Interviewer: The target is an actinomycete protein, hypervirulence associated protein TUDOR domain-containing protein: MPRDARGPRRRVSVDAMRKGQKVHWNTSQGRTTGTTVERRTADFTFDGQQFRASDDEPYWIVESEKTGAQAAHKESSLTEA

The starting binder is a nanobody, numbered sequentially along its chain: QVQLQESGGGLVQAGGSLRLSCAASGRTISDYSMGWFRKAPGKEREFVAAITRITGNTYYADSVKGRFAFSRDNAKNTVYLQMNSLKPEDTAVYYCVAVSILSGSVFGPENYDYWGQGTQVTVSS

How does it sit?

Designer: It binds through CDR2 and CDR3. In CDR2, T52, T55, N57 and Y59 hydrogen-bond to target E63, R53 forms a salt bridge with E38, and I54 rests against V37. CDR3 lies against target F46 and D47 and pairs its backbone with T67 and Q70. Every structure and effect on binding here is a computational judgment, not a measurement.

Interviewer: Would the binder mutant T52->R + Y59->E + S105->D outcompete that baseline?

Designer: No, plausibly it would lose badly, and it has no reliable modelled placement. T52 and Y59 both bonded to target E63, and a glutamate there could repel it, but no single mutation can be blamed.

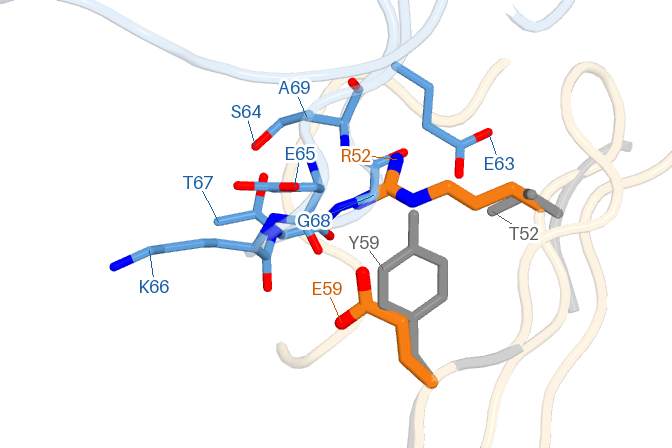
Y59->E and T52->R, overlaid on the earlier pose near target E63 to A69, with old side chains gray, new ones orange and target residues blue. Only one of the repeated predictions is pictured each time, with dashes for its possible hydrogen bonds; the text goes by what most predictions agree on, which may be fewer bonds.

Interviewer: Is the effect of F107->Y on affinity positive, negative or null?

Designer: Null, as predicted. This CDR3 phenylalanine only grazes target K66 and T67. The added hydroxyl reaches the K66 backbone, without evident benefit, so F107 stays.

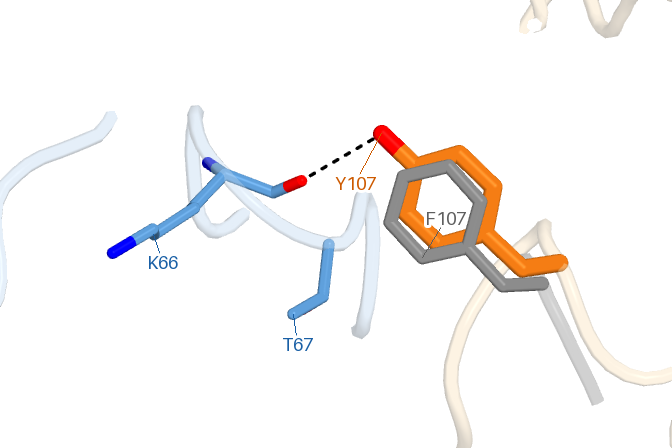
F107->Y beside target K66 and T67.

Interviewer: Where does S105->D land relative to the baseline?

Designer: Below it, in the prediction. The CDR3 serine skims target T67 and A69, while aspartate presses against T67. Its charge gains no partner, which may be the cost.

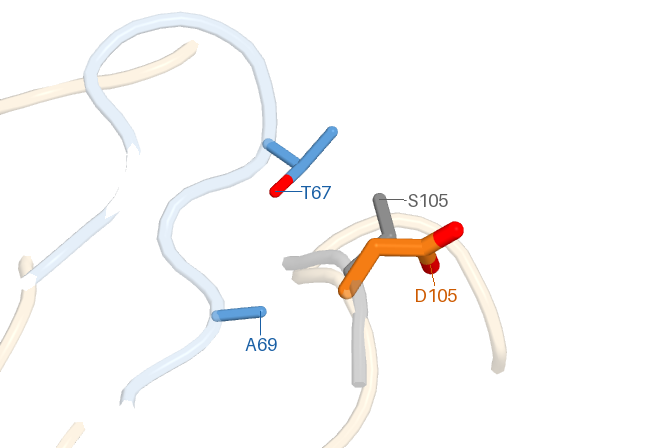
S105->D beside target T67 and A69.

Interviewer: Would G104->A bind less well?

Designer: No, it is expected to bind about as well. Both residues merely brush target T67 and A69, so the methyl seems to add little. Glycine stays.

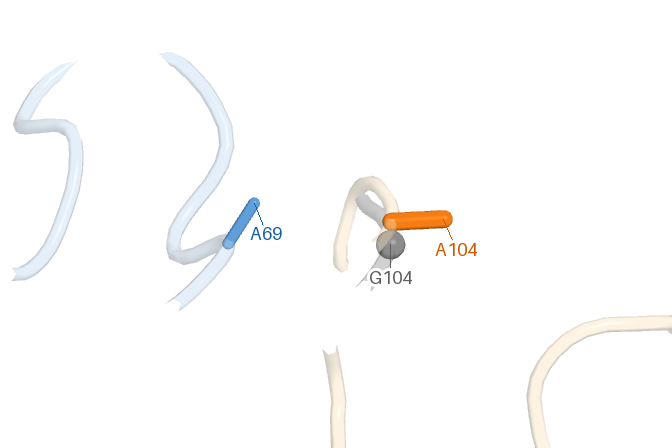
G104->A beside target A69.

Interviewer: Is L102->S worse at binding?

Designer: No, it's predicted to be better, and becomes the baseline. Leucine offered only a backbone pairing with target Q70. Serine keeps that, adds a side-chain hydrogen bond to Q70, and bonds to D47 through its backbone. Binder R53 also reaches D47 and Q70, though S103 loses its bond to D47. A small polar residue seems to suit this polar spot.

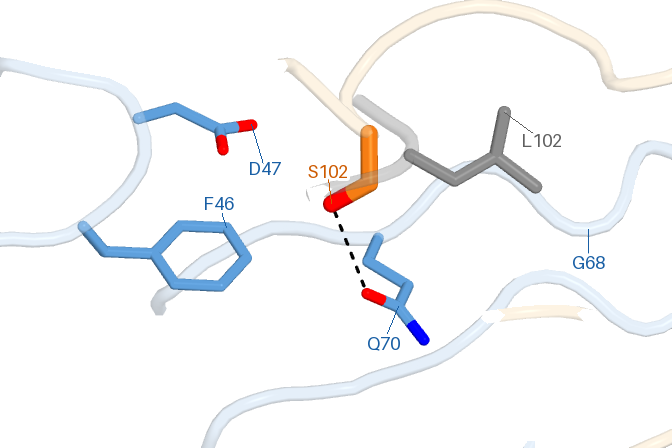
L102->S among target F46, D47, G68 and Q70.

Interviewer: Good or bad for binding: F107->Y, now alongside S102?

Designer: Good, by prediction, and it is carried forward. The ring now lies against target T67 before and after the mutation, and the hydroxyl bonds to the K66 backbone. Binder S103 regains its D47 bond, and R53 trades D47 for E38. Perhaps the hydroxyl pays off only once the ring is seated.

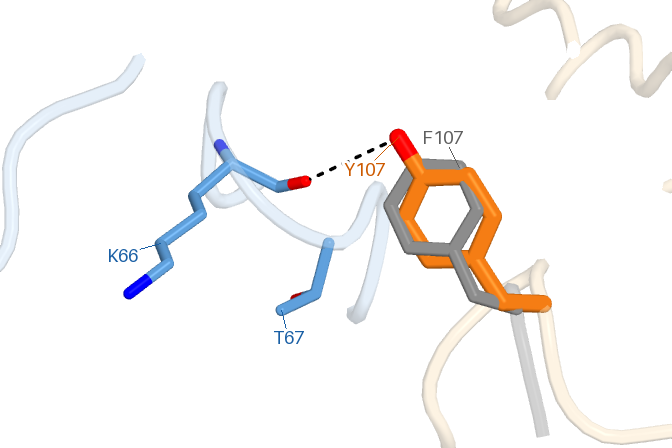
F107->Y next to target K66 and T67.

Interviewer: Would Y59->F + I101->N + G104->Y outcompete the baseline?

Designer: Plausibly not; they look evenly matched, so the baseline stands. F59 gives up hydrogen bonds to target E63 and S64 but stays against G68. N101 touches D47 as isoleucine did, and Y104 remains peripheral. Losses and gains could be cancelling.

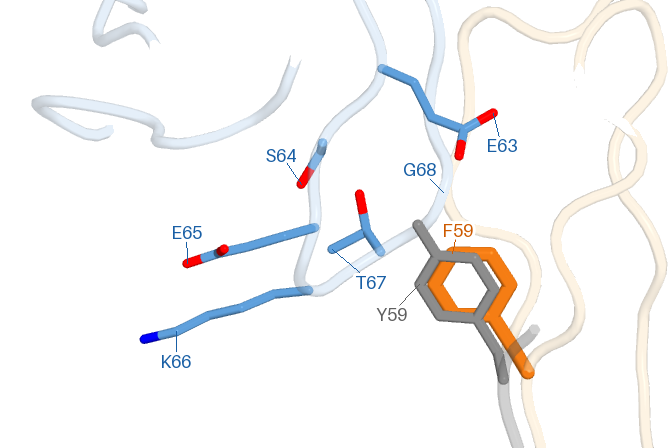
Y59->F beside target E63 to G68.

Interviewer: What is the effect of R53->V on affinity?

Designer: Strongly negative, in the prediction. Arginine's salt bridge to target E38 and its side-chain contacts with Q70 vanish, leaving just a backbone bond to Q70. Its reach and charge apparently outweigh any repulsion from nearby target R40.

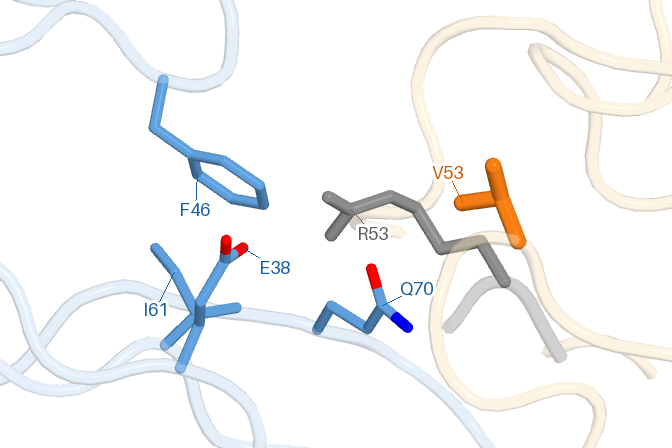
R53->V among target E38, F46, I61 and Q70.

Interviewer: Where does Y59->N land?

Designer: Far below the baseline, with no dependable pose predicted. Tyrosine bonded to target E63 and S64 and covered G68. Since phenylalanine was tolerated in combination, I infer that the missing ring is the problem.

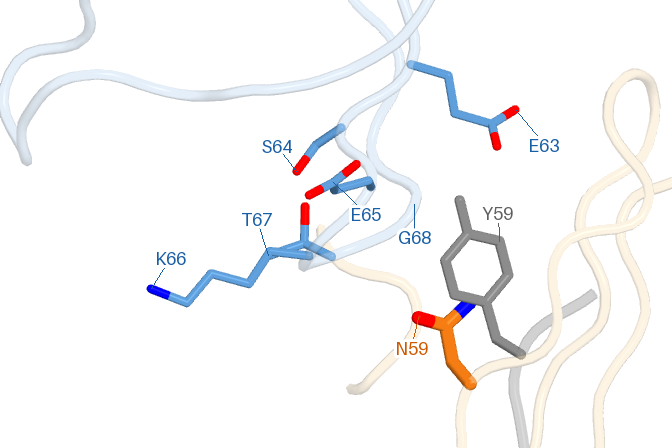
Y59->N beside target E63 to G68.

Interviewer: Would T52->L bind less well?

Designer: Yes, it is expected to bind much less well. Leucine still touches target E63 but cannot hydrogen-bond to it, and contacts Q70 instead of G68. Binder R53 and S102 lose their side-chain bonds to Q70, suggesting that the extra bulk disturbs its neighbours.

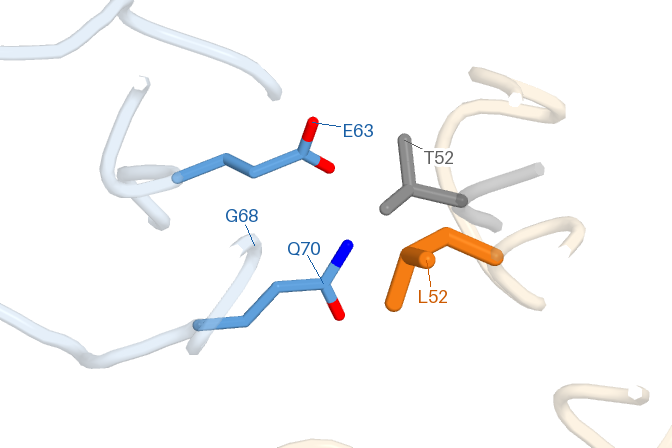
T52->L among target E63, G68 and Q70.

Interviewer: Is S103->L worse at binding?

Designer: Yes, far worse, as computed. Leucine gains contact with target F46 but forfeits serine's hydrogen bond to D47, and binder S102 loses a bond to Q70. A greasy group is probably a poor neighbour for that carboxylate.

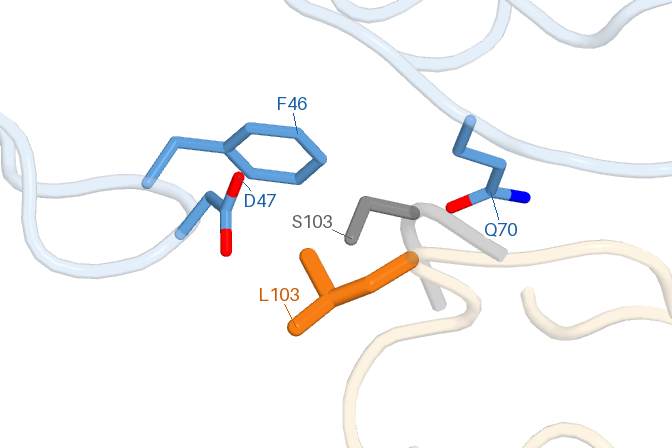
S103->L near target F46, D47 and Q70.

Interviewer: Good or bad: I101->N + S103->L + Y107->K?

Designer: Very bad, by prediction, with no trustworthy pose. The original residues held target D47, K66 and T67. S103->L was damaging alone and may be enough, so this says little about lysine.

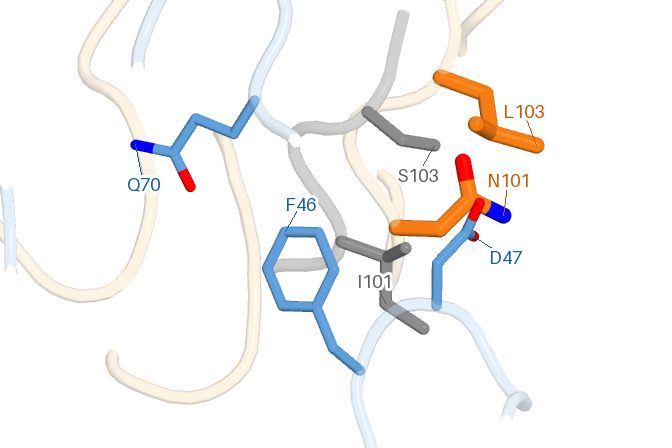
S103->L and I101->N near target F46, D47 and Q70.

Interviewer: Would S105->Y outcompete the baseline?

Designer: No, plausibly it would lose by a wide margin, and its placement is uncertain. Serine's faint contacts with target T67 and A69 don't explain that. With aspartate also unfavorable, the loop may need something small and neutral here.

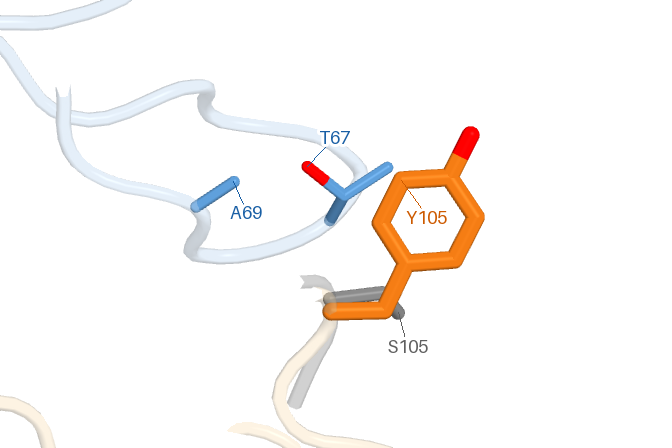
S105->Y beside target T67 and A69.

Interviewer: What is the effect of I54->L + Y59->F + I101->N?

Designer: Positive, as predicted, and this becomes the baseline. L54 keeps the contact with target V37 and adds F46, spanning a hydrophobic patch. F59 retains G68 without the hydroxyl's bonds, and N101 stays against D47. Binder R53 shifts from E38 to D47 and leans on F46. Leucine is a tempting explanation, but it isn't tested alone.

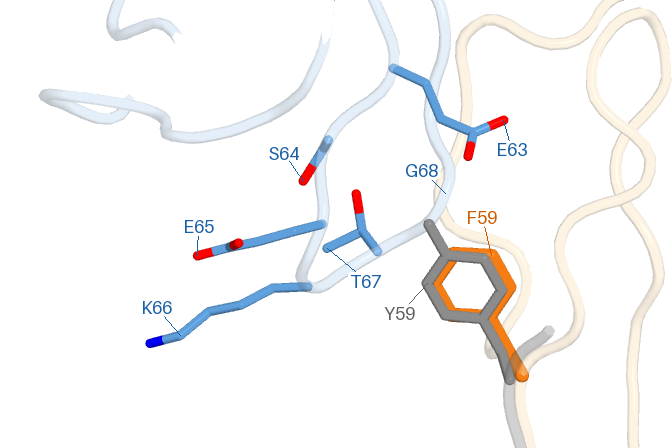
Y59->F next to target E63 to G68.

Interviewer: Where does S102->Y land?

Designer: Far below, in the prediction. Serine hydrogen-bonds to both target D47 and Q70, whereas tyrosine merely touches D47. Binder R53 and L54 also come away from F46, and R53 loses its salt bridge. The ring is probably too large for this junction.

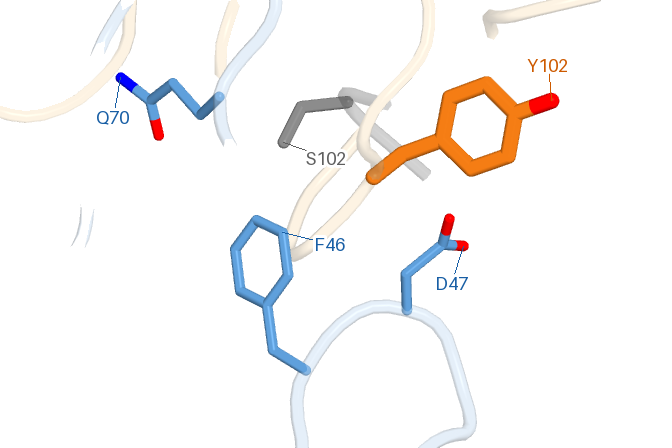
S102->Y among target F46, D47 and Q70.

Interviewer: Would the reversal F59->Y bind less well?

Designer: No, about as well, by prediction, so F59 stays. The hydroxyl restores bonds to target E63 and the S64 backbone, yet brings no clear gain. That points to the ring over G68 as the useful part.

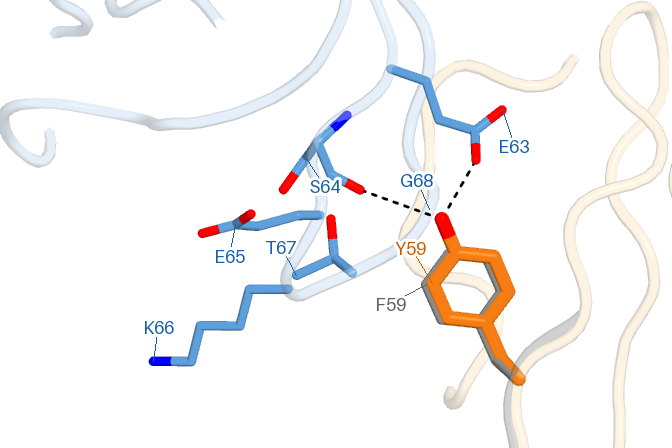
F59->Y beside target E63 to G68.

Interviewer: Is T52->I + N101->Y + S102->H worse at binding?

Designer: Yes, it's predicted to be far worse. I52 loses the hydrogen bond to target E63, Y101 moves from D47 to F46, and H102 leaves D47 for G68. Binder R53 loses its salt bridge too. This fits a preference for small hydroxyl residues at 52 and 102, though the effects can't be separated.

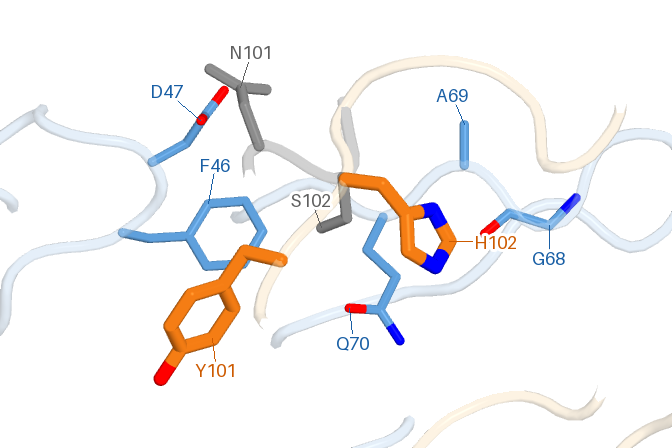
S102->H and N101->Y among target F46, D47, G68, A69 and Q70.

Interviewer: Good or bad: T52->F + N101->I + S102->D?

Designer: Very bad, as computed, with no credible pose. Isoleucine served at 101 before, so suspicion falls on the others. Phenylalanine cannot replace threonine's bond to target E63, and aspartate would put a negative charge beside D47.

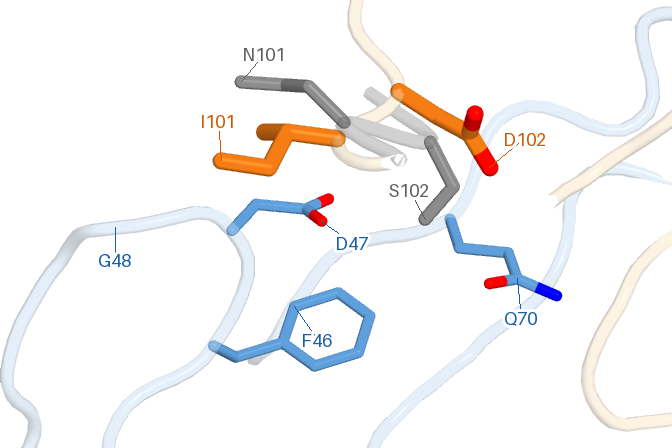
S102->D and N101->I, overlaid on the earlier pose near target F46, D47, G48 and Q70.

Interviewer: Would R53->H + G104->D + Y107->W outcompete the baseline?

Designer: No, plausibly it would lose heavily. H53 keeps the backbone bond to target Q70 but loses F46 and the D47 salt bridge. D104 stays at the edge, and W107 keeps the K66 bond while leaving T67. Losing arginine echoes the valine mutant, but the others may contribute.

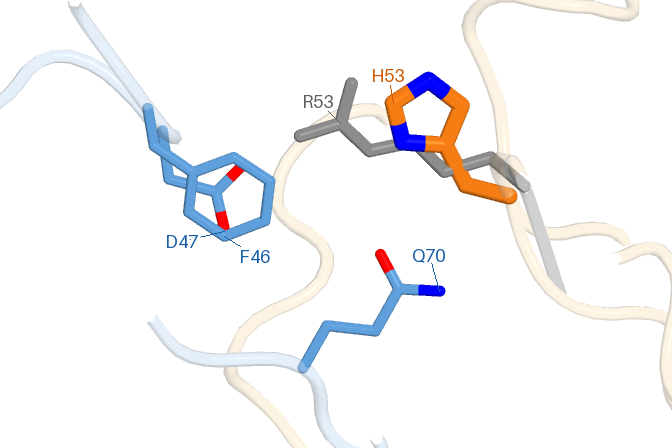
R53->H near target F46, D47 and Q70.

Interviewer: Which design comes out best overall?

Designer: The one carrying I54->L + Y59->F + I101->N + L102->S + F107->Y. It has a confidently modelled interface and is predicted to bind far better than the start: QVQLQESGGGLVQAGGSLRLSCAASGRTISDYSMGWFRKAPGKEREFVAAITRLTGNTFYADSVKGRFAFSRDNAKNTVYLQMNSLKPEDTAVYYCVAVSNSSGSVYGPENYDYWGQGTQVTVSS

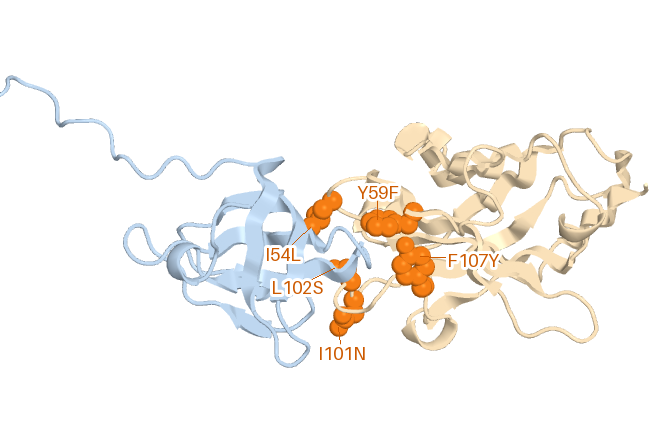
The final complex, with the target pale blue, the binder pale orange and side chains that differ from the start as orange spheres.

Interviewer: So what does this target want from a binder?

Designer: The predictions favor small polar side chains at the core: T52 bonding to target E63, supported by T55 and N57, S102 bridging D47 and Q70, and S103 beside D47. They favor arginine at 53, able to reach an acidic partner, and a hydrophobic residue at 54 over target V37 and F46. Position 59 appears to need an aromatic ring over target G68, with the hydroxyl optional. V106 pairs with the target's T67 backbone, and tyrosine at 107 helps in the presence of S102.

Positions 101 and 104 look more forgiving. The predictions argue against bulky replacements at 52, 102 and 103, a large or acidic residue at 105, and giving up either the arginine at 53 or the ring at 59.